Designing a minibinder against a bacterial threonine transporter

The target is a threonine transporter from bacteria, and the sequence shown may be only one domain of it.

Target sequence: MRIYNTNPEIGCRILLLLGIVKEAYSAERLGYYDYFSLHLNDLKDGYEGLHPSNPNHSSEIIIKRKTIKNAITYLISKGLLTVVYSASGFKYKNTDLADHLIELLDNTYSLEYKKCVIEVDNFFRNMKDDDIKKYVTNNIGKWVGQFEDEGD

Starting binder, 68 residues: SNILKYLLKIFELAEKVLIQNVEKLEDILENYDLDEEDRELVEKLIKLSEKNIKEVREIIKEIKKELQ

In silico complex, binder last:
């Protein structure tokens, strides 16, 4: 069974994200960062999201954990991410190889995504993983309303 | 050519990093008491990484042949 069938765009975004924060993050934290980086207006009034999401906003708020884990698995298998394991579980960070690839991602979309990541990190950098999870859980009613958990 | 020499450096770095990742993952298996789910994930990552090491080695071989 394949566990790393991933969209190349998701993989590239994870590399750009980790290149900005320069720390090892859990899969869940990466998922929150990626979602809010694509939908910055959900986090901060007055900003526009990188992806147009208004017609189906509710369906895009909840990030599928499986998709992020598949992208991470693929990137590790290619030598672009490495694992950091501790009592709190798995975290992931860029490798030296990833740094070379990131330098090639200089198109307008990548530059705009990085700007959004910086803003998301400004909001979350002093929060622990559990604090971010609590924030999302407490505020999800503002964004989703009727989303169902895809807990596979 | 300069492009092929650069690509050779990149793929040699990829091989090095993949080998280091496998060693780290093997250390995790040996030194930590993982639950079944985490153990299966680590073992799968090792298997996938070893497959890609083989592919990277073939690419390195092809680039070296072109540089002759």
């Amino acid at each position: 069974m394949r566990i790393y069938n991933t969209n190349p765009e998701i993989g590239c975004r994870i590399l750009l994200l980790l290149g900005i924060v320069k720390e090892a993050y859990s899969a869940e934290r990466l998922g929150y960062y990626d979602y809010f980086s694509l939908h910055l207006n959900d986090l901060k009034d007055g900003y526009e999201g990188l992806h147009p999401s208004n017609p189906n906003h509710s369906s895009e708020i909840i990030i599928k954990r499986k998709t992020i884990k598949n992208a991470i698995t693929y990137l590790i298998s290619k030598g672009l991410l490495t694992v950091v394991y501790s009592a709190s579980g798995f975290k992931y960070k860029n490798t030296d190889l990833a740094d070379h690839l990131i330098e090639l991602l200089d198109n307008t979309y990548s530059l705009e995504y990085k700007k959004c990541v910086i803003e998301v990190d400004n909001f979350f950098r002093n929060m622990k993983d559990d604090d971010i999870k609590k924030y999302v859980t407490n505020n999800i009613g503002k964004w989703v309303g009727q989303f169902e958990d895809e807990g596979d | 050519s300069n492009i092929l020499k650069y690509l050779l450096k990149i793929f040699e770095l990829a091989e090095k990093v993949l080998i280091q990742n496998v060693e780290k993952l093997e250390d995790i298996l040996e030194n930590y008491d993982l639950d079944e789910e985490d153990r299966e994930l680590v073992e799968k990552l090792i298997k996938l990484s070893e497959k890609n090491i083989k592919e990277v080695r073939e690419i390195i071989k092809e680039i070296k042949k072109e540089l002759q």

Every structure and every change in binding described here is a computed prediction; none has been measured.

It is Y6S together with L41M that is being evaluated first, and the resulting candidate is predicted to be a looser binder of the target than the starting design, which is the first incumbent and remains so. Y6, in the binder's first helix, grazes the target's H100; S6 does not reach it, and nearby I10 loses its own contact with H100. L41, in the second helix, lies against the target's F90, and M41 still does. The smaller S6 may leave H100 poorly covered, but the pair was tested together, so neither mutation can be blamed alone.

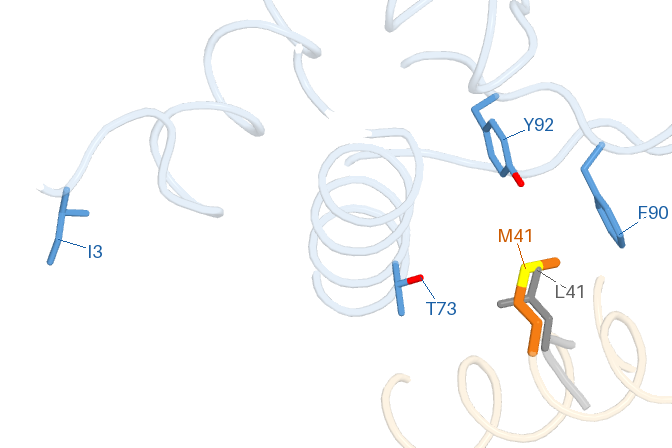
Close-up of L41M, with the old side chain in gray, the new one in orange and the target's I3, T73, F90 and Y92 in blue. Only one of the repeated predictions is pictured each time, with dashes for its possible hydrogen bonds; some don't hold up in repeat predictions, and the text doesn't count them.

In the variant with K24E and D38W, recognition of the target is predicted to be much poorer, and both mutations are dropped. In the incumbent, K24 in the first helix hydrogen-bonds to the target's T82 and to the backbone of V83, while D38, at the start of the second helix, rests against F90. The model cannot place this variant reliably, so its new contacts cannot be read. K24E reverses a charge and D38W adds a great deal of bulk; either could plausibly disturb the fit.

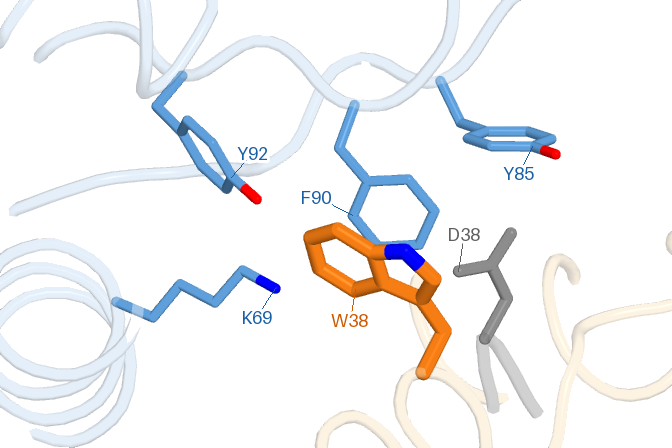
Close-up of D38W near the target's K69, Y85, F90 and Y92.

Relative to the incumbent, Y32H with S49E is predicted to weaken the association with the target greatly, so the incumbent stays. Y32 sits in the loop between the helices, against the target's Y85, and H32 keeps that contact. S49, in the second helix, only brushes I76 and S77; E49 meets both more fully. Elsewhere, K24 loses its hydrogen bond to the backbone of V83. That loss may contribute, but the contacts do not account for so large a drop.

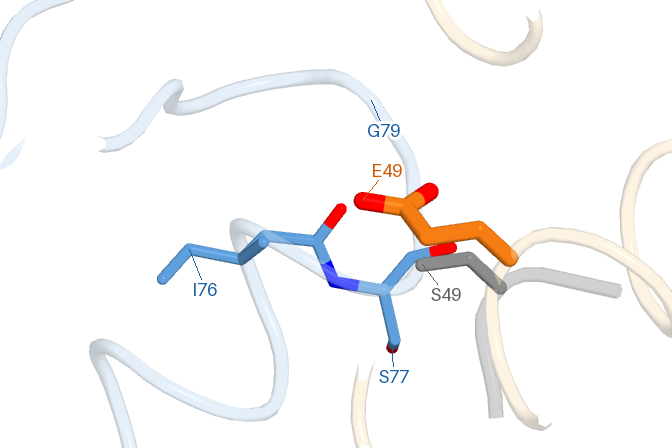
Close-up of S49E near the target's I76, S77 and G79.

Per the model, L13Y combined with S49V probably impairs recognition of the target, and severely; neither mutation is kept. L13, in the first helix, lies against the target's D96 and L97. Y13 holds both contacts and adds a hydrogen bond to D96, while V49 sits against I76. Yet three neighbors in the first helix lose contacts: I10 with H100, A14 with L97, and K24 with the backbone of V83. The larger tyrosine may shift the helix, so that one new bond costs several old contacts.

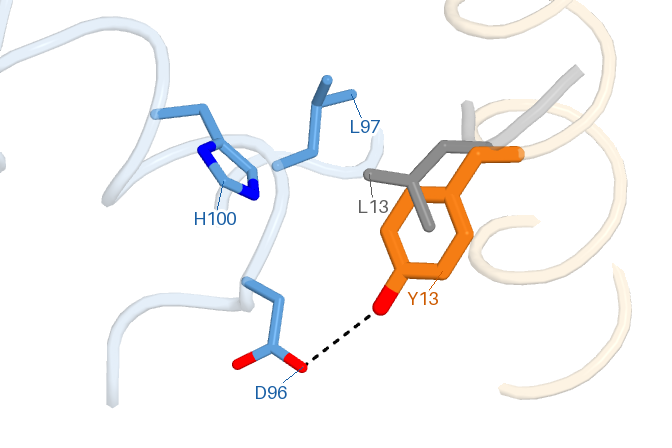
Close-up of L13Y near the target's D96, L97 and H100.

It is V17D plus K24T that is being evaluated next, and the resulting candidate is predicted to be a looser binder of the target than the incumbent, which is retained. V17, in the first helix, rests against the target's G79 and T95. D17 keeps those contacts and gains hydrogen bonds to T95 and to the backbone of L97, but it also brings a negative charge close to the target's D96. T24, shorter than lysine, gives up both of K24's hydrogen bonds and merely grazes V83. Repulsion between the two acids is a likely part of the cost, though the share of each mutation is unknown.

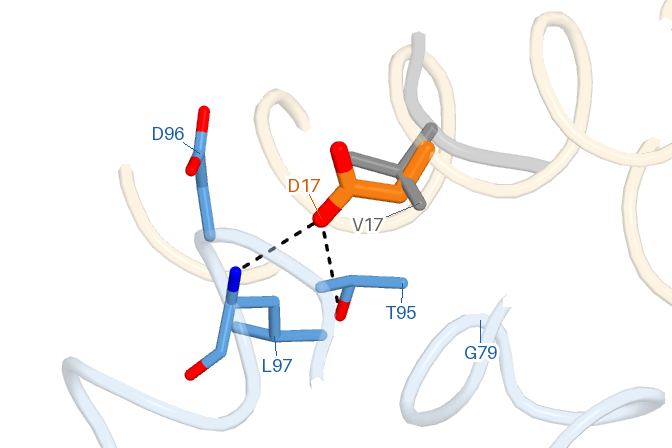
Close-up of V17D near the target's G79, T95, D96 and L97.

In the variant with I28M and V42G, recognition of the target is predicted to be poorer, and the incumbent is unchanged. I28, at the end of the first helix, touches the target's Y85; M28 reaches V83, Y85 and F90. V42, in the second helix, lies against F90, which G42 hardly meets. A new salt bridge also forms between the binder's E37 and the target's K69. Since M28 gains contacts, the missing side chain at 42 is the likelier weakness, but this pair cannot prove it.

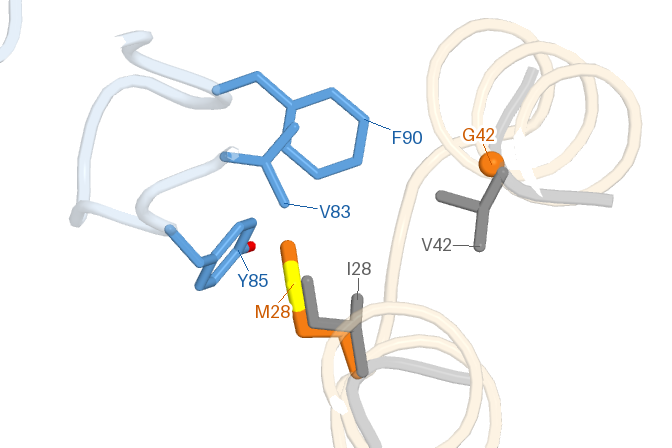
Close-up of I28M and V42G near the target's V83, Y85 and F90.

Relative to the incumbent, D38Y is predicted to weaken the association with the target greatly, and D38 is kept. This time the mutation stands alone. D38 rests against the target's F90; Y38 keeps that contact and adds G89. An aromatic partner for F90 sounds attractive, yet the prediction goes firmly the other way. The likeliest reason is size: this spot may have no room for a large ring.

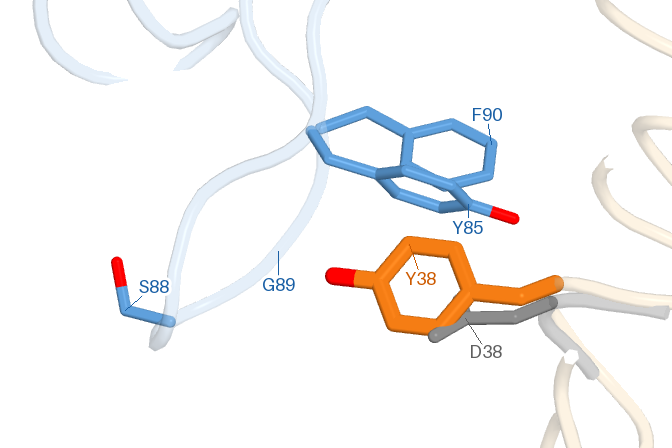
Close-up of D38Y near the target's Y85, S88, G89 and F90.

Per the model, N21W with N52T probably impairs recognition of the target by a wide margin, so both asparagines stay. N21, in the first helix, hydrogen-bonds to the target's T82 and to the backbone of L81. N52, in the second helix, hydrogen-bonds to K78 and to the backbone of S77. No trustworthy placement emerges for the variant, so its contacts are unknown. Tryptophan is far larger than asparagine and cannot replace both of its hydrogen bonds, which may explain part of the loss.

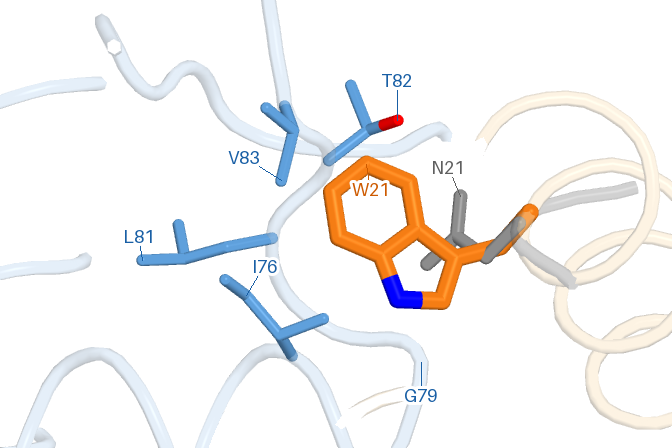
Close-up of N21W, with the variant laid onto the earlier design's pose, near the target's I76, G79, L81, T82 and V83.

It is L41Y that is being evaluated now, and the resulting candidate is predicted to be a tighter binder of the target than the incumbent, whose place it takes. L41 touches only the target's F90. Y41 keeps F90, spreads onto K69 and T73, and hydrogen-bonds to T73. Tyrosine offers both a broad ring and a polar hydroxyl, which suits a patch where an aromatic residue sits beside a threonine. As a single mutation, it can take the credit itself.

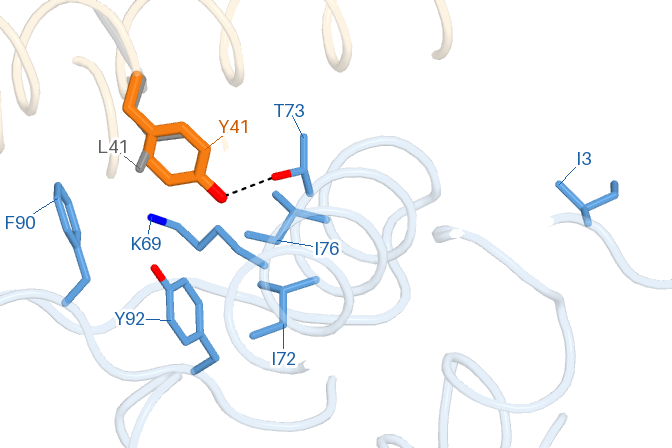
Close-up of L41Y near the target's I3, K69, I72, T73, I76, F90 and Y92.

In the N21D variant, recognition of the target is predicted to be poorer, and N21 remains in the incumbent. D21 keeps the contact and hydrogen bond with the target's T82 but loses the hydrogen bond to the backbone of L81. The two side chains are almost the same size, so the difference probably lies in swapping a neutral amide for a negatively charged acid.

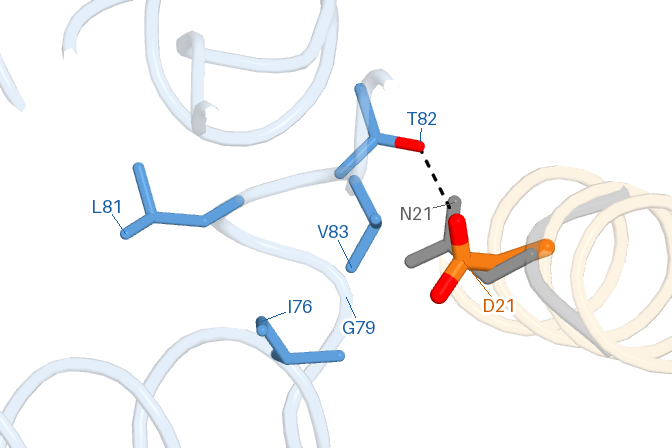
Close-up of N21D near the target's I76, G79, L81, T82 and V83.

Relative to the incumbent, I28M is predicted to leave the association with the target about the same, and I28 is kept. M28 still meets the target's Y85 and adds V83, while L48 in the second helix picks up Y4. Exchanging one flexible, nonpolar side chain for another seems to matter little here. This also makes V42G the stronger suspect in the earlier pair, although that pair was tested before Y41 was in place.

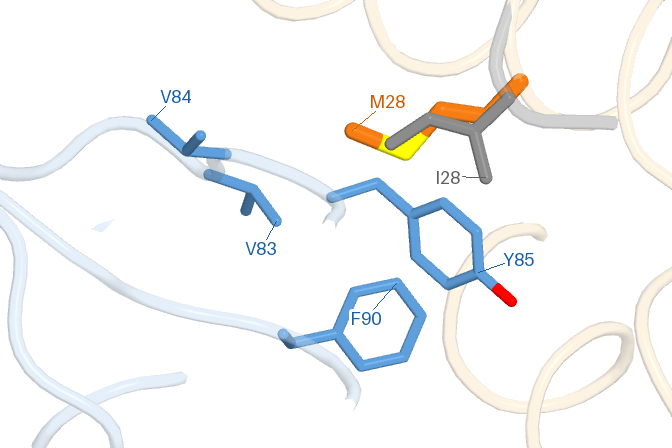
Close-up of I28M near the target's V83, V84, Y85 and F90.

Per the model, L48F joined with E55D probably impairs recognition of the target, and the incumbent holds. L48, in the second helix, lightly touches the target's T73 and S77; F48 presses on T73 instead. E55, farther along that helix, just reaches K78, and the shorter D55 does not. Losing a weak approach between opposite charges may cost something, but the contacts do not show which mutation matters more.

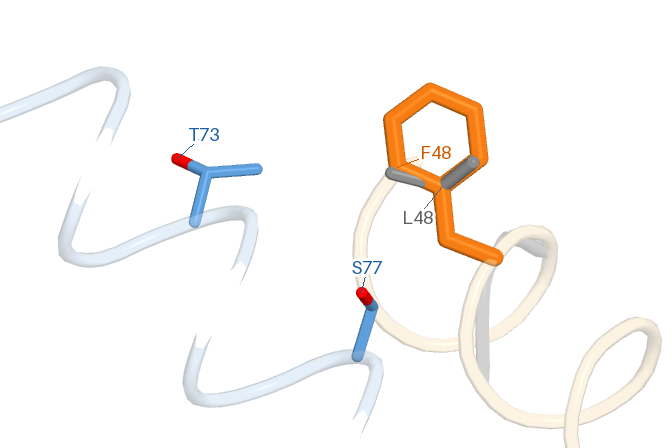
Close-up of L48F near the target's T73 and S77.

It is A14T and I63L that are being evaluated together, and the resulting candidate is predicted to be a tighter binder of the target than the incumbent, so both mutations are carried forward. A14, in the first helix, lies against the target's L97, and T14 does the same with a slightly larger side chain. Residue 63, far along the second helix, meets no target residue before or after. The listed contacts do not explain the gain, and the credit cannot be divided.

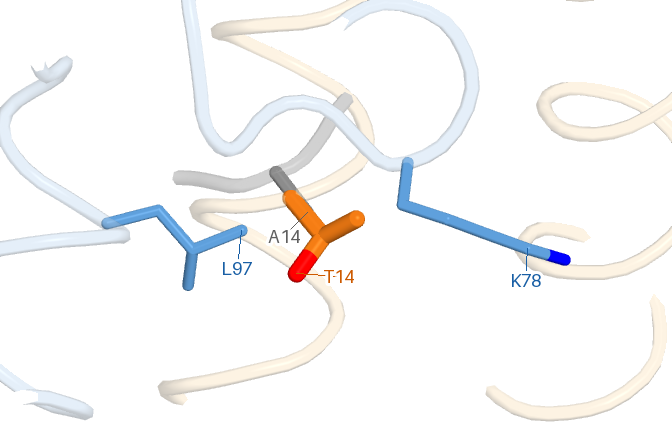
Close-up of A14T near the target's K78 and L97.

In the variant with Y6E and E12Q, recognition of the target is predicted to be poorer, and neither mutation is adopted. Y6 grazes the target's H100; E6 does not reach it, and I10 again loses its contact there. E12, also in the first helix, has no target contact in either form. Losing the aromatic ring beside H100 is a plausible cause, in line with Y6S, though both times a second mutation was present.

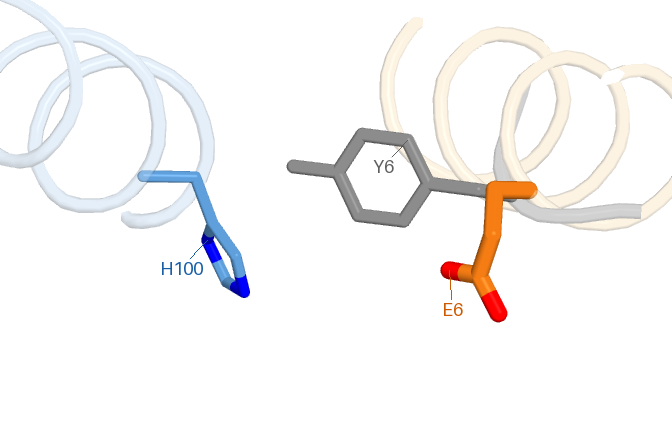
Close-up of Y6E near the target's H100.

Relative to the incumbent, L18S with K24I is predicted to strengthen the association with the target, and both mutations enter the new incumbent. L18, in the first helix, rests against the target's K78 and G79, which S18 only skims. I24 gives up the hydrogen bond to T82 and has slight contact with T82 and V83. In exchange, V17 gains L97 and N52 gains S77. These neighboring contacts may offset the losses, but they do not settle why the pair comes out ahead.

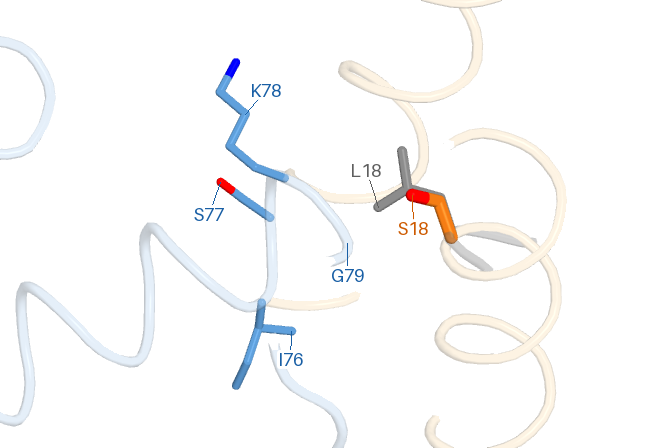
Close-up of L18S near the target's I76, S77, K78 and G79.

Per the model, L34I with D38A probably leaves recognition of the target about the same, so the incumbent is kept. L34, in the loop, meets the target's Y85, as does I34. D38 meets F90, as does A38, and Y6 gains contact with H100. The new residue at 34 is still nonpolar and the one at 38 is still small, which may be why little changes. The acid at 38 does not appear essential.

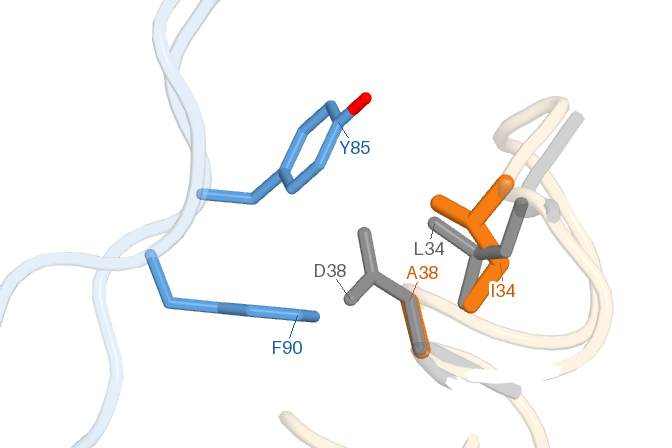
Close-up of D38A and L34I near the target's Y85 and F90.

It is Y41V that is being evaluated here, and the resulting candidate is predicted to be a looser binder of the target than the incumbent, which keeps Y41. V41 still touches the target's F90 but loses K69, T73 and the hydrogen bond to T73. Valine has neither the ring nor the hydroxyl, so this single mutation supports the value of tyrosine at 41.

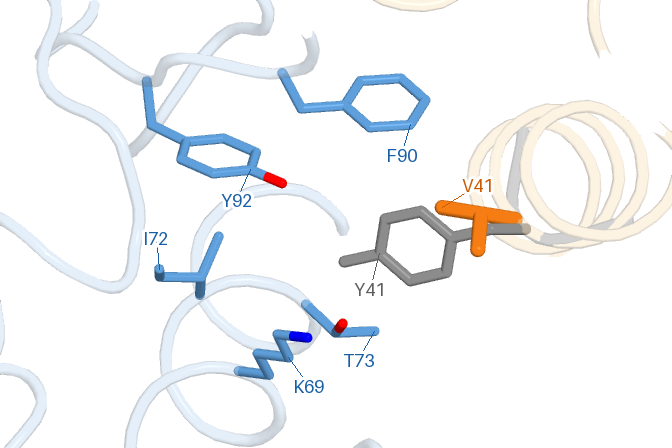
Close-up of Y41V near the target's K69, I72, T73, F90 and Y92.

In the variant with N21V and L34K, recognition of the target is predicted to be poorer, and the incumbent stands. V21 still touches the target's T82 but makes neither of N21's hydrogen bonds. K34 scarcely meets Y85, and L48 loses S77. Valine cannot hydrogen-bond through its side chain, which probably hurts at 21, but a charged lysine in place of leucine may hurt as well.

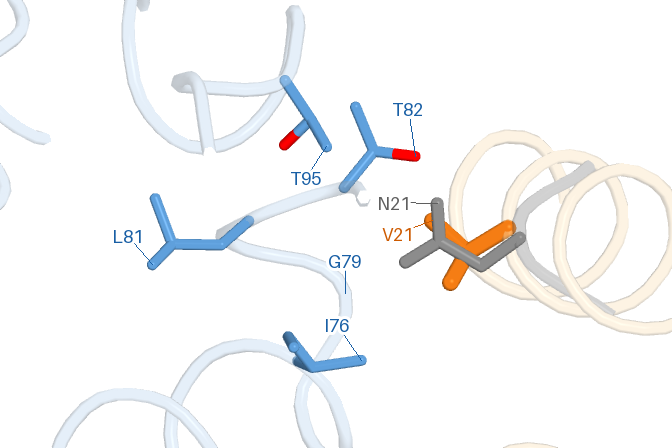
Close-up of N21V near the target's I76, G79, L81, T82 and T95.

Relative to the incumbent, T14Y with N52E is predicted to weaken the association with the target greatly, and both are rejected. Y14 keeps the target's L97 and adds K78, while L13 gains D96. E52 forms a salt bridge with K78 but loses the hydrogen bond to the backbone of S77 and the contact with that residue. On paper the charges match, yet that does not rescue the pair. The extra bulk at 14 may also be a burden.

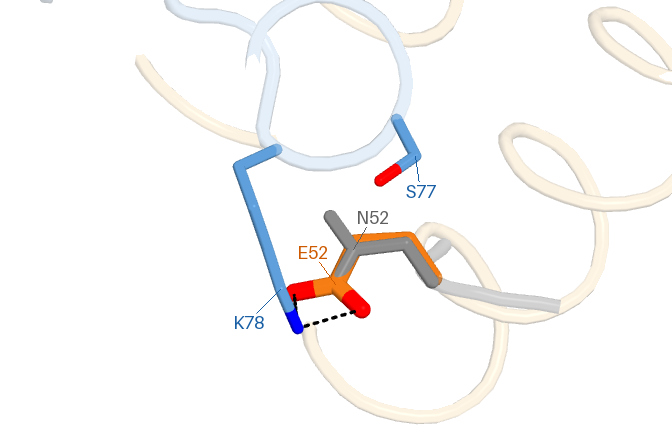
Close-up of N52E near the target's S77 and K78.

The overall best design therefore carries A14T, L18S, K24I, L41Y and I63L, and it is predicted to bind the target far more tightly than the starting design: SNILKYLLKIFELTEKVSIQNVEILEDILENYDLDEEDREYVEKLIKLSEKNIKEVREIIKELKKELQ

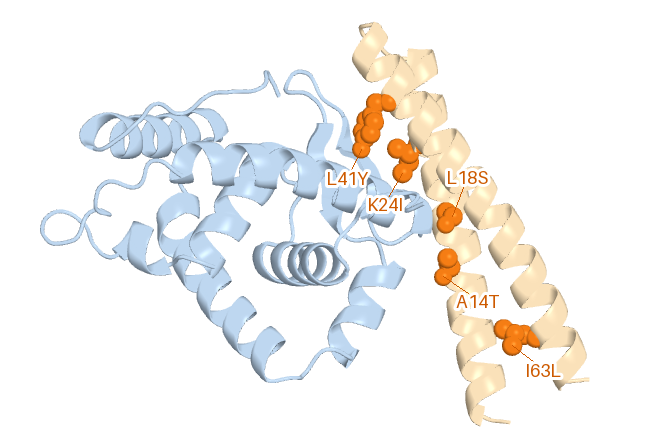
The whole final complex, with the target in pale blue, the binder in pale orange and the side chains that differ from the start as orange spheres.

The predictions favor a binder that lays two helices and their connecting loop across this site. The clearest lesson is at 41, where tyrosine beats both leucine and valine in single mutations: the target's F90, K69 and T73 want a broad ring with a polar group. Next to it, 38 should stay small. Aspartate serves, alanine appears to serve, and tyrosine alone is costly. At 42, a nonpolar side chain against F90 looks better than none.

In the first helix, N21 is best left alone, since its hydrogen bonds to T82 and to the backbone of L81 are not matched by aspartate, and the paired tests of valine and tryptophan also fare badly. N52 probably deserves the same care for its bond to the backbone of S77. Position 28 accepts isoleucine or methionine against Y85, and 34 seems to want a nonpolar residue there too. An aromatic residue at 6 appears to suit H100.

Around L97, modest side chains at 13, 14 and 17 look safer than large or acidic ones, and an acid at 17 sits uncomfortably close to D96. At 24, the lysine's hydrogen bonds are evidently not indispensable, because isoleucine appears in the best design, though only alongside L18S. The broader advice is to avoid bulk where the fit is close, and not to assume that a new hydrogen bond or salt bridge will repay the contacts it displaces.